The helices of FliE, a flagellar hook-basal body protein from Endozoicomonas, mix greasy side chains with charged and polar ones. A binder has to cover the former without cutting the latter off from water or a partner. Here that problem was posed to a 75-residue helical minibinder. All structures and outcomes were computed rather than measured, so every effect on binding is a prediction.

Target sequence: MENLSTSQIAQDVQELINIGKPGAVAPSGAITNEETPGFGELMKSALDAVNQQQKTAAGMMTDIETGKSKDLLGAMLASQKASLSFQALVQIRNKAVAAYEEIMRMQV

Starting binder: SRETVRRAGRKASRIARATGDPILGVMLFFAALSGQRLPPSVTVEIRRDLARLSEDPDLSEDVREAVREILEALR

Structure prediction before any mutation:
Amino acid sequence: MENLSTSQIAQDVQELINIGKPGAVAPSGAITNEETPGFGELMKSALDAVNQQQKTAAGMMTDIETGKSKDLLGAMLASQKASLSFQALVQIRNKAVAAYEEIMRMQV
Amino acid sequence: SRETVRRAGRKASRIARATGDPILGVMLFFAALSGQRLPPSVTVEIRRDLARLSEDPDLSEDVREAVREILEALR
């Protein structure tokens, strides 16, 4: 397990942003030998999280509707979280389209 | 390059584990890729993974449909 401080996480985020900019110097060499999940596994984890959040929200809303629960705030927060997670999937599509369009512009 | 994509994937996975947010990891991965010229072999691997996930019975149809829209955007 890798121990990351808040400062280290911020540095990793900035490095990913820098990799995404045209003309960035690619990090060479020195990356350690630790195994990491590939794209498919990372994507599966994200989709499982969205799927589970949607199921949790739906179940909590059903429990409100049937009178099994009075926790309306909890159900509403779960629904909001599921909605934001699904919107994140839509943003992934928009990022992919934006990258494709930028490549086409650079090659004209 | 393929090496750059692998490095981005490792950092995205580290962030996902450290934050407990794999969705953030995927978003950061695609943000990093948006500034790279992807070799066709990387694109084929990504599309193959997405196609498999678009038919995963453990996912709801809404999630599978969202995956199919991402896959279509990468054609």

Each variant was made from the best design so far, called the reference, and compared with it. All swaps were in the binder.

The first swap was L59K, in the loop before the binder's fourth helix, where leucine lay against target L47 and N51. Carrying it, the binder was predicted to bind less well than the reference. The variant could not be placed reliably on the target. Lysine probably made a poor cover for target L47, trading a branched hydrocarbon for a flexible, charged chain.

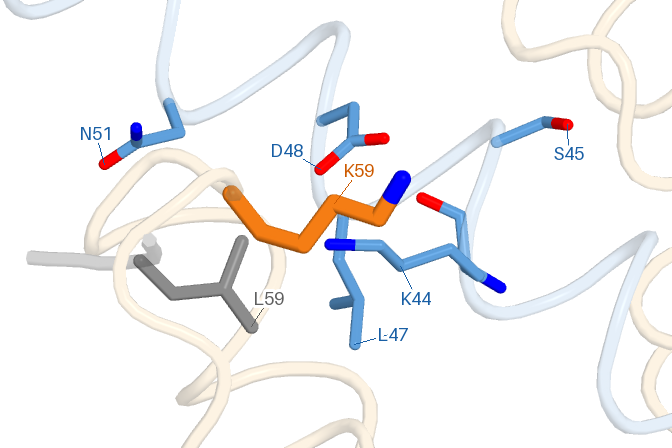
L59K laid onto the earlier pose near target K44, L47, D48 and N51, with the old side chain gray, the new one orange and target residues blue. Each close-up shows one of several predicted models, with close polar atoms joined by dashes; a bond that most other predictions lack is treated as absent in the text.

R7N and A18S came together in the first helix. R7 had hydrogen-bonded to the backbone of target P27, and A18 had touched target L4 and I9. The pair made little difference to predicted binding. N7 only grazed target P27 and I31, while S18 kept alanine's neighbors. The lost hydrogen bond, made to a target loop, seemed dispensable.

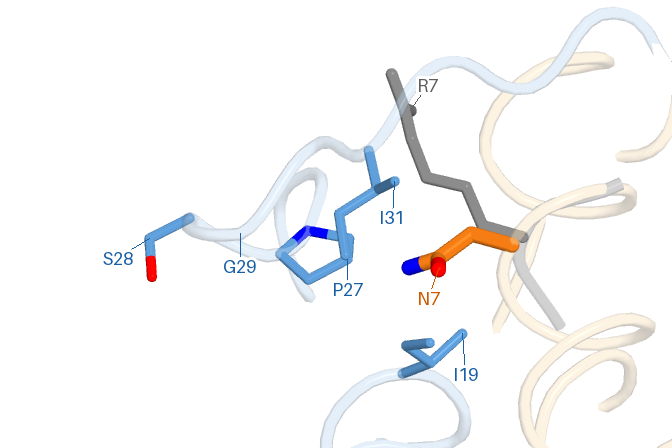
R7N beside target I19, P27 and I31.

The next variant combined T19F and D49Y. Binder T19 had hardly reached target I9, while D49, in the third helix, lay against target F39 and G40 and hydrogen-bonded to the G40 backbone. Judged against the reference, the computed effect was a reduction in binding. No dependable arrangement of the complex emerged. Losing aspartate's hydrogen bond or crowding by either ring could have been responsible.

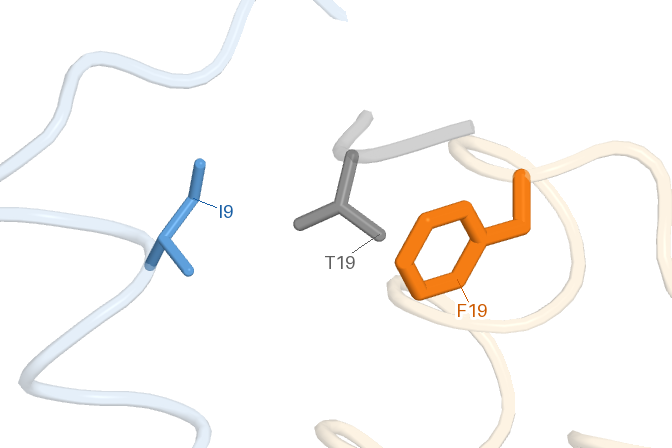
T19F laid onto the earlier pose beside target I9.

S34T changed the end of the second helix, where serine rested on target A99. The expectation from modelling was weaker binding. The variant's position on the target was uncertain. Threonine adds only a methyl group, but its branch near the backbone may have been awkward in a close-fitting helix end.

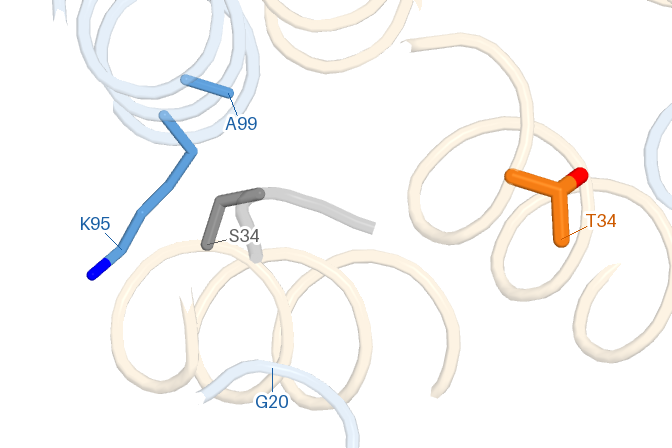
S34T laid onto the earlier pose near target G20, K95 and A99.

I23E replaced a second-helix isoleucine nestled among target A46, V50, S85 and A88. Its predicted effect on binding was detrimental. The model found no convincing way to dock it. A carboxylate in this largely nonpolar pocket would likely give up its water with no positive partner in return.

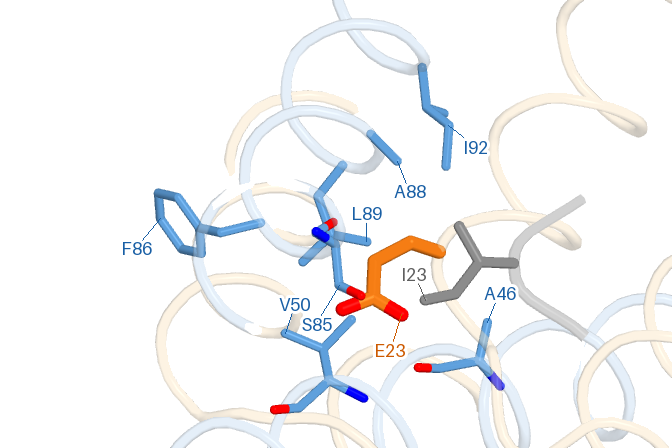
I23E laid onto the earlier pose among target A46, V50, S85, A88, L89 and I92.

L59Y returned to the loop leucine that touched target L47 and N51. By the model's reckoning, this variant was a stronger binder than the reference. Tyrosine kept both neighbors, reached target D48 and hydrogen-bonded to it. Its ring plausibly preserved the nonpolar cover while its hydroxyl satisfied the polar rim. Elsewhere, binder D62, E69 and A73 picked up target F86, R93 and V97, although binder D56 lost its salt bridge to target K44 and binder S60 its hydrogen bond to target N51. L59Y was carried forward.

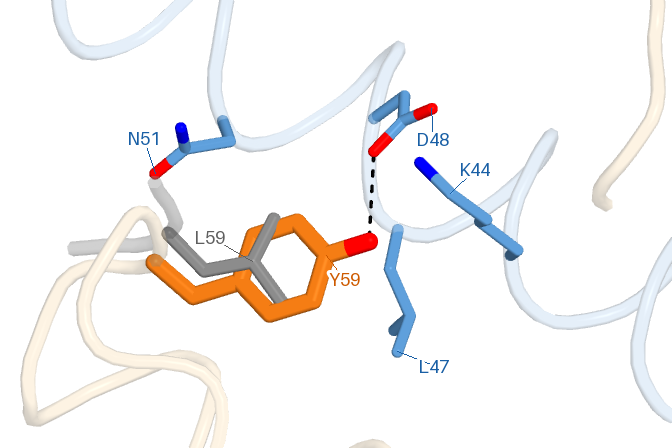
L59Y with target K44, L47, D48 and N51.

Q36E and L38F both altered the loop after the second helix. Q36 had leaned on target I19 and hydrogen-bonded to its backbone, and L38 had touched target I103. Carrying both, the binder was greatly impaired in predicted binding. It had no trustworthy pose. Glutamate cannot donate a hydrogen bond as glutamine does, and phenylalanine needs more room than leucine, so either may have contributed.

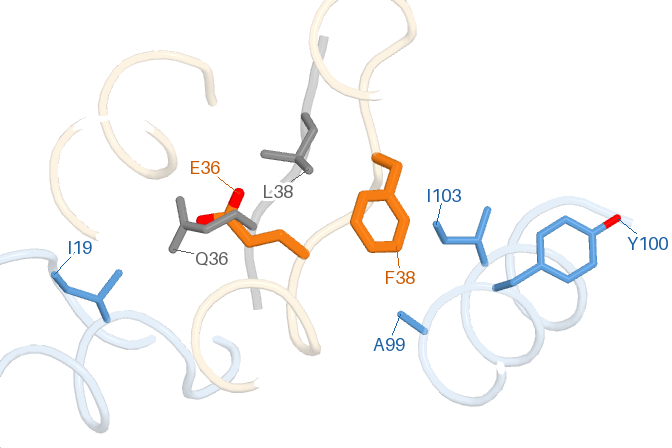
Q36E and L38F near target I19, A99, Y100 and I103.

A31R was paired with L74V. Binder A31, in the second helix, had just brushed target G20, and L74, near the C-terminus, had rested on target A96. Together they helped predicted binding greatly. R31 made only glancing contact with target I17 and G20, while V74 met target Y100. Binder F30 and L38 also gained target Y100, and binder M27 gained target K95. Closer seating against the target's last helix may explain the gain, but neither swap was tested alone. Both were carried forward.

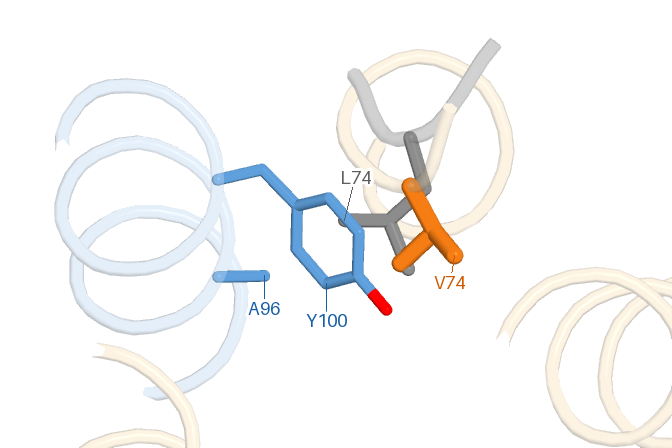
L74V with target A96 and Y100.

G35D changed the glycine just after the second helix, whose backbone hydrogen-bonded to that of target G20. Against the reference, the modelled effect was a large reduction in binding. D35 lost that bond and scarcely met target G20. Binder F30 and L38 came away from target Y100, though binder P22 and I23 found new neighbors. Glycine probably allowed a turn and a close backbone approach that aspartate could not match.

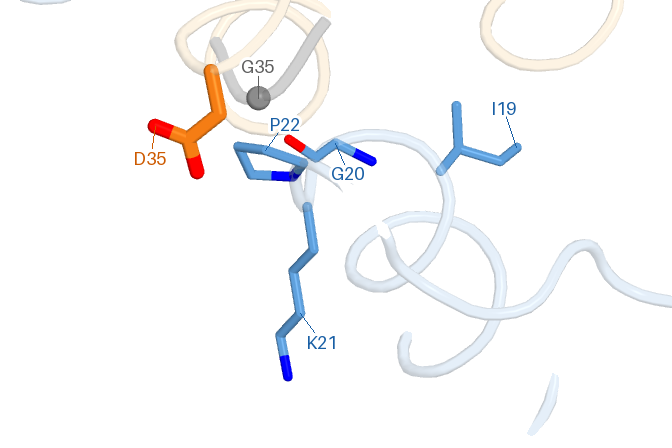
G35D beside target I19, G20, K21 and P22.

K11S removed a first-helix lysine that formed salt bridges with target D12 and E15 and lay along target L16. Binding was expected to stay about the same. Serine still touched target D12 and L16 but made no salt bridge. Exposed ion pairs often contribute little because water competes for them, and new contacts from binder T4, A8 and R14 may have compensated. The reference kept its lysine.

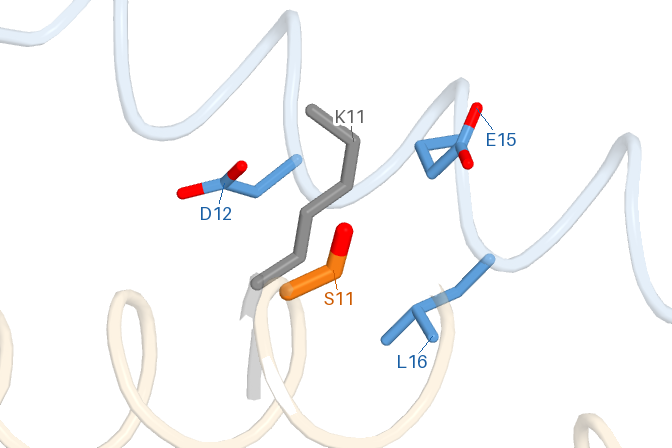
K11S with target D12, E15 and L16.

A66L enlarged a fourth-helix alanine facing target F86 and L89. The computed effect on binding was favorable. Leucine held those contacts and extended to target V90 and R93, apparently filling nonpolar space that alanine had left open. Binder D58 gained a hydrogen bond to target N51, while binder I70 and A73 lost touch with target I92 and A96, respectively. A66L joined the reference.

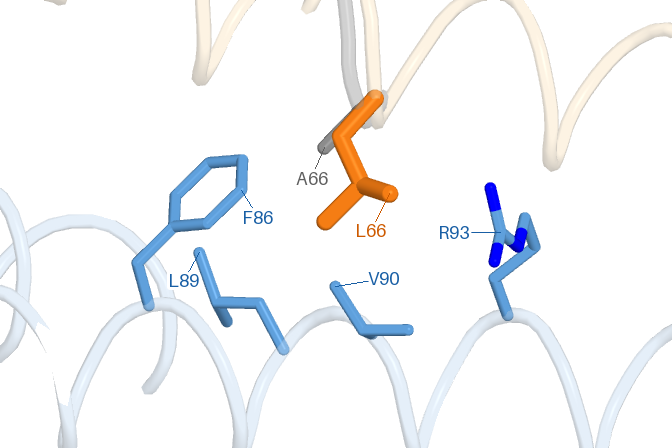
A66L among target F86, L89, V90 and R93.

S13Y put a ring on the first helix, where serine had only skimmed target P37 and L42. By the model's reckoning, the variant bound about as well as the reference. Tyrosine settled against target L42, but that contact was perhaps too peripheral to matter, and the swap was not kept.

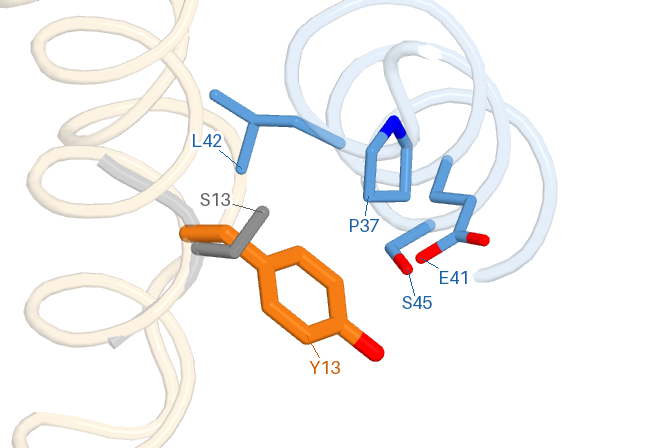
S13Y near target P37, E41, L42 and S45.

G9L added a side chain to a first-helix position with no consistent target contact. Carrying it, the binder was essentially unchanged in predicted binding. Leucine reached target T36, G38 and F39. The contacts do not explain why this brought no benefit, and glycine stayed.

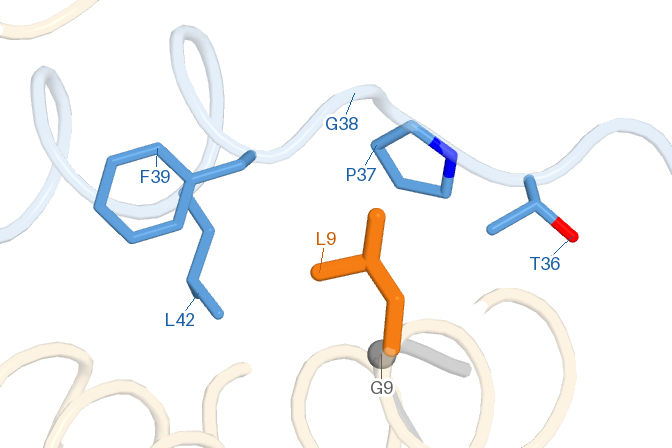
G9L near target T36, P37, G38, F39 and L42.

S13Y then reappeared alongside M27F. Binder S13 had been in marginal contact with target P37 and L42, and M27, in the second helix, had lain across target Q91, I92 and K95. The combination did not appreciably change computed binding. Y13 now touched target P37, and F27 retained only target K95. Since S13Y alone had been neutral, M27F seemed tolerated too, despite its narrower reach. Neither was kept.

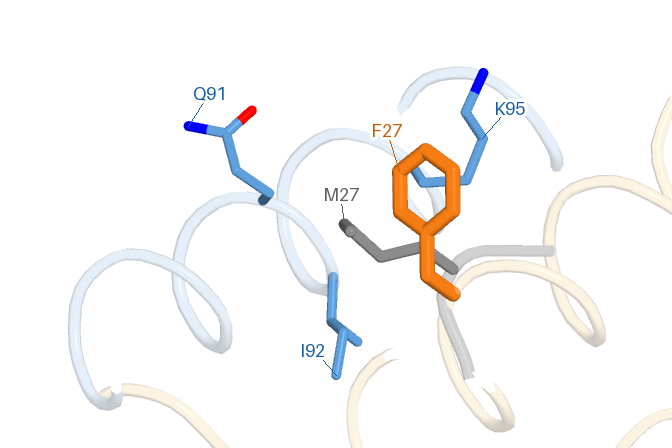
M27F with target Q91, I92 and K95.

R10E reversed a charge on the first helix, where arginine had made fleeting contact with target T32 and E34. Judged against the reference, the predicted effect was neutral. Glutamate touched target T36 instead. The position probably remained wet enough to accept either charge, and the reference stood.

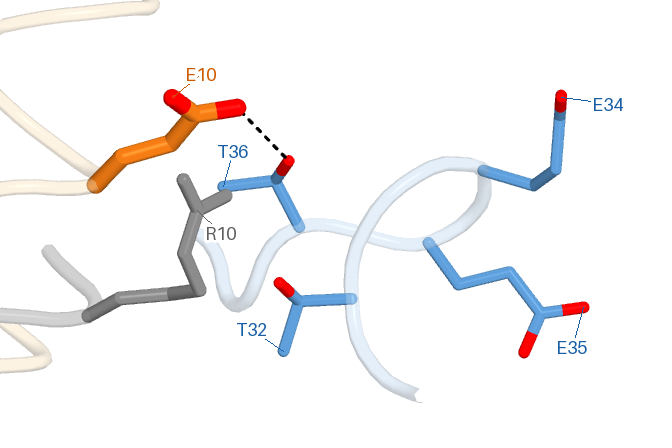
R10E near target T32, E34, E35 and T36.

A18V came with Q36F. Binder A18 had touched target I9, and Q36 had both contacted target I19 and hydrogen-bonded to its backbone. The model suggested much weaker binding. V18 added contact with target L4, and F36 stayed against target I19 without the hydrogen bond. Farther off, binder I23 lost target L89 and I92, and binder M27 lost target Q91. Both variants lacking Q36 had fared badly in prediction, which hinted that its amide mattered, but each carried a second swap.

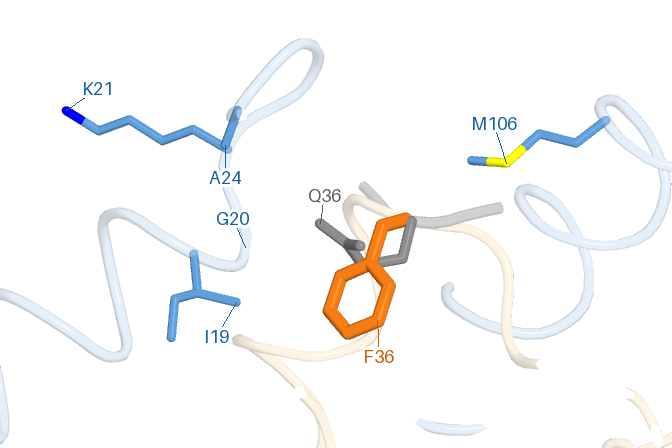
Q36F near target I19, G20, K21, A24 and M106.

I23D changed the second-helix isoleucine, which by then sat among target A46, A88, L89 and I92. The predicted effect on binding was severely detrimental. No reliable complex was obtained. As with glutamate, the likely cause was a charge forced into a greasy pocket, here on a side chain also too short to fill it.

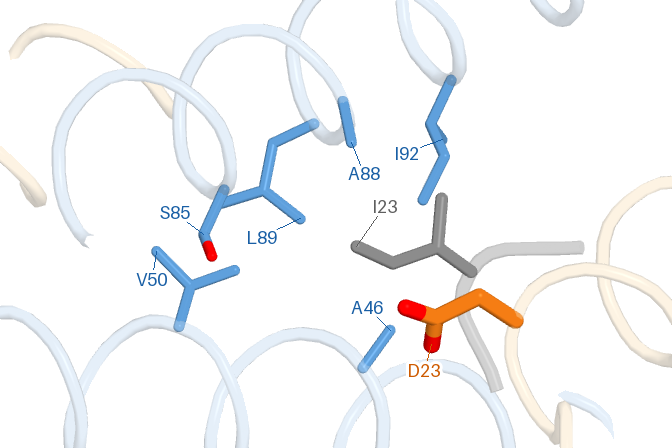
I23D laid onto the earlier pose among target A46, V50, S85, A88, L89 and I92.

Y59G removed the loop tyrosine that covered target L47, D48 and N51 and hydrogen-bonded to D48. By the model's reckoning, this was a far weaker binder than the reference. Its placement on the target was unresolved. Glycine offered neither cover nor hydroxyl and may have loosened the loop. Together with the lysine and tyrosine variants, this suggested that the position needed a substantial, uncharged side chain.

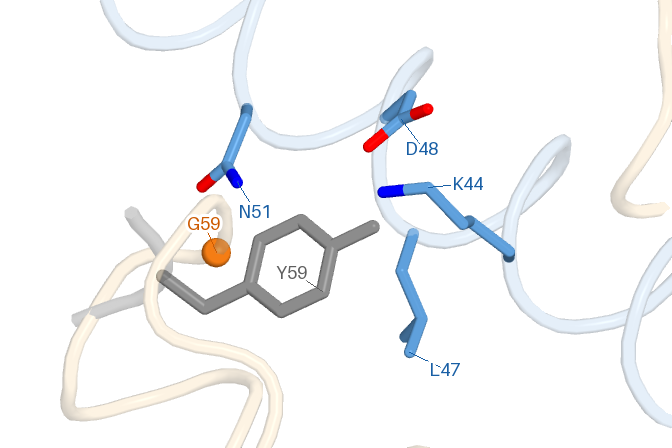
Y59G with target K44, L47, D48 and N51.

The best design overall carried A31R, L59Y, A66L and L74V. It was predicted to bind far better than the starting binder, with a confidently modelled interface.

Final binder: SRETVRRAGRKASRIARATGDPILGVMLFFRALSGQRLPPSVTVEIRRDLARLSEDPDYSEDVRELVREILEAVR

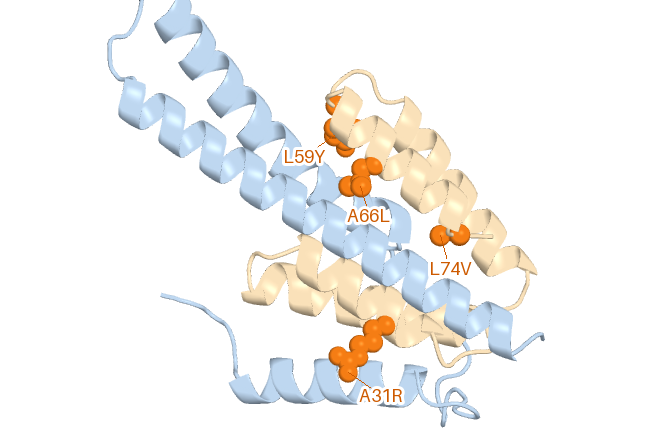
The final complex, with the target pale blue, the binder pale orange and side chains that differ from the start as orange spheres.

Taken together, the predictions favored nonpolar cover of FliE's helices, with hydrogen bonds at the edges. Binder position 23 suited a hydrophobe such as isoleucine against target A46, A88, L89 and I92, and position 66 suited leucine against target F86, L89, V90 and R93. Position 59 did best with tyrosine, covering target L47 while bonding to target D48. R31 and V74 were favored as a pair, with binder F30 and V74 meeting target Y100 in the final model. Near target A99, G20 and I19, the predictions favored keeping binder S34, G35 and, less certainly, Q36.

The swaps to avoid, on these predictions, were acids at binder position 23, lysine or glycine at 59, threonine at 34 and aspartate at 35. The pairs T19F with D49Y, Q36E with L38F, and A18V with Q36F were also disfavored. Binder positions 7, 9, 10, 11 and 13 tolerated the changes tried, but neither added bulk nor altered charge there improved predicted binding.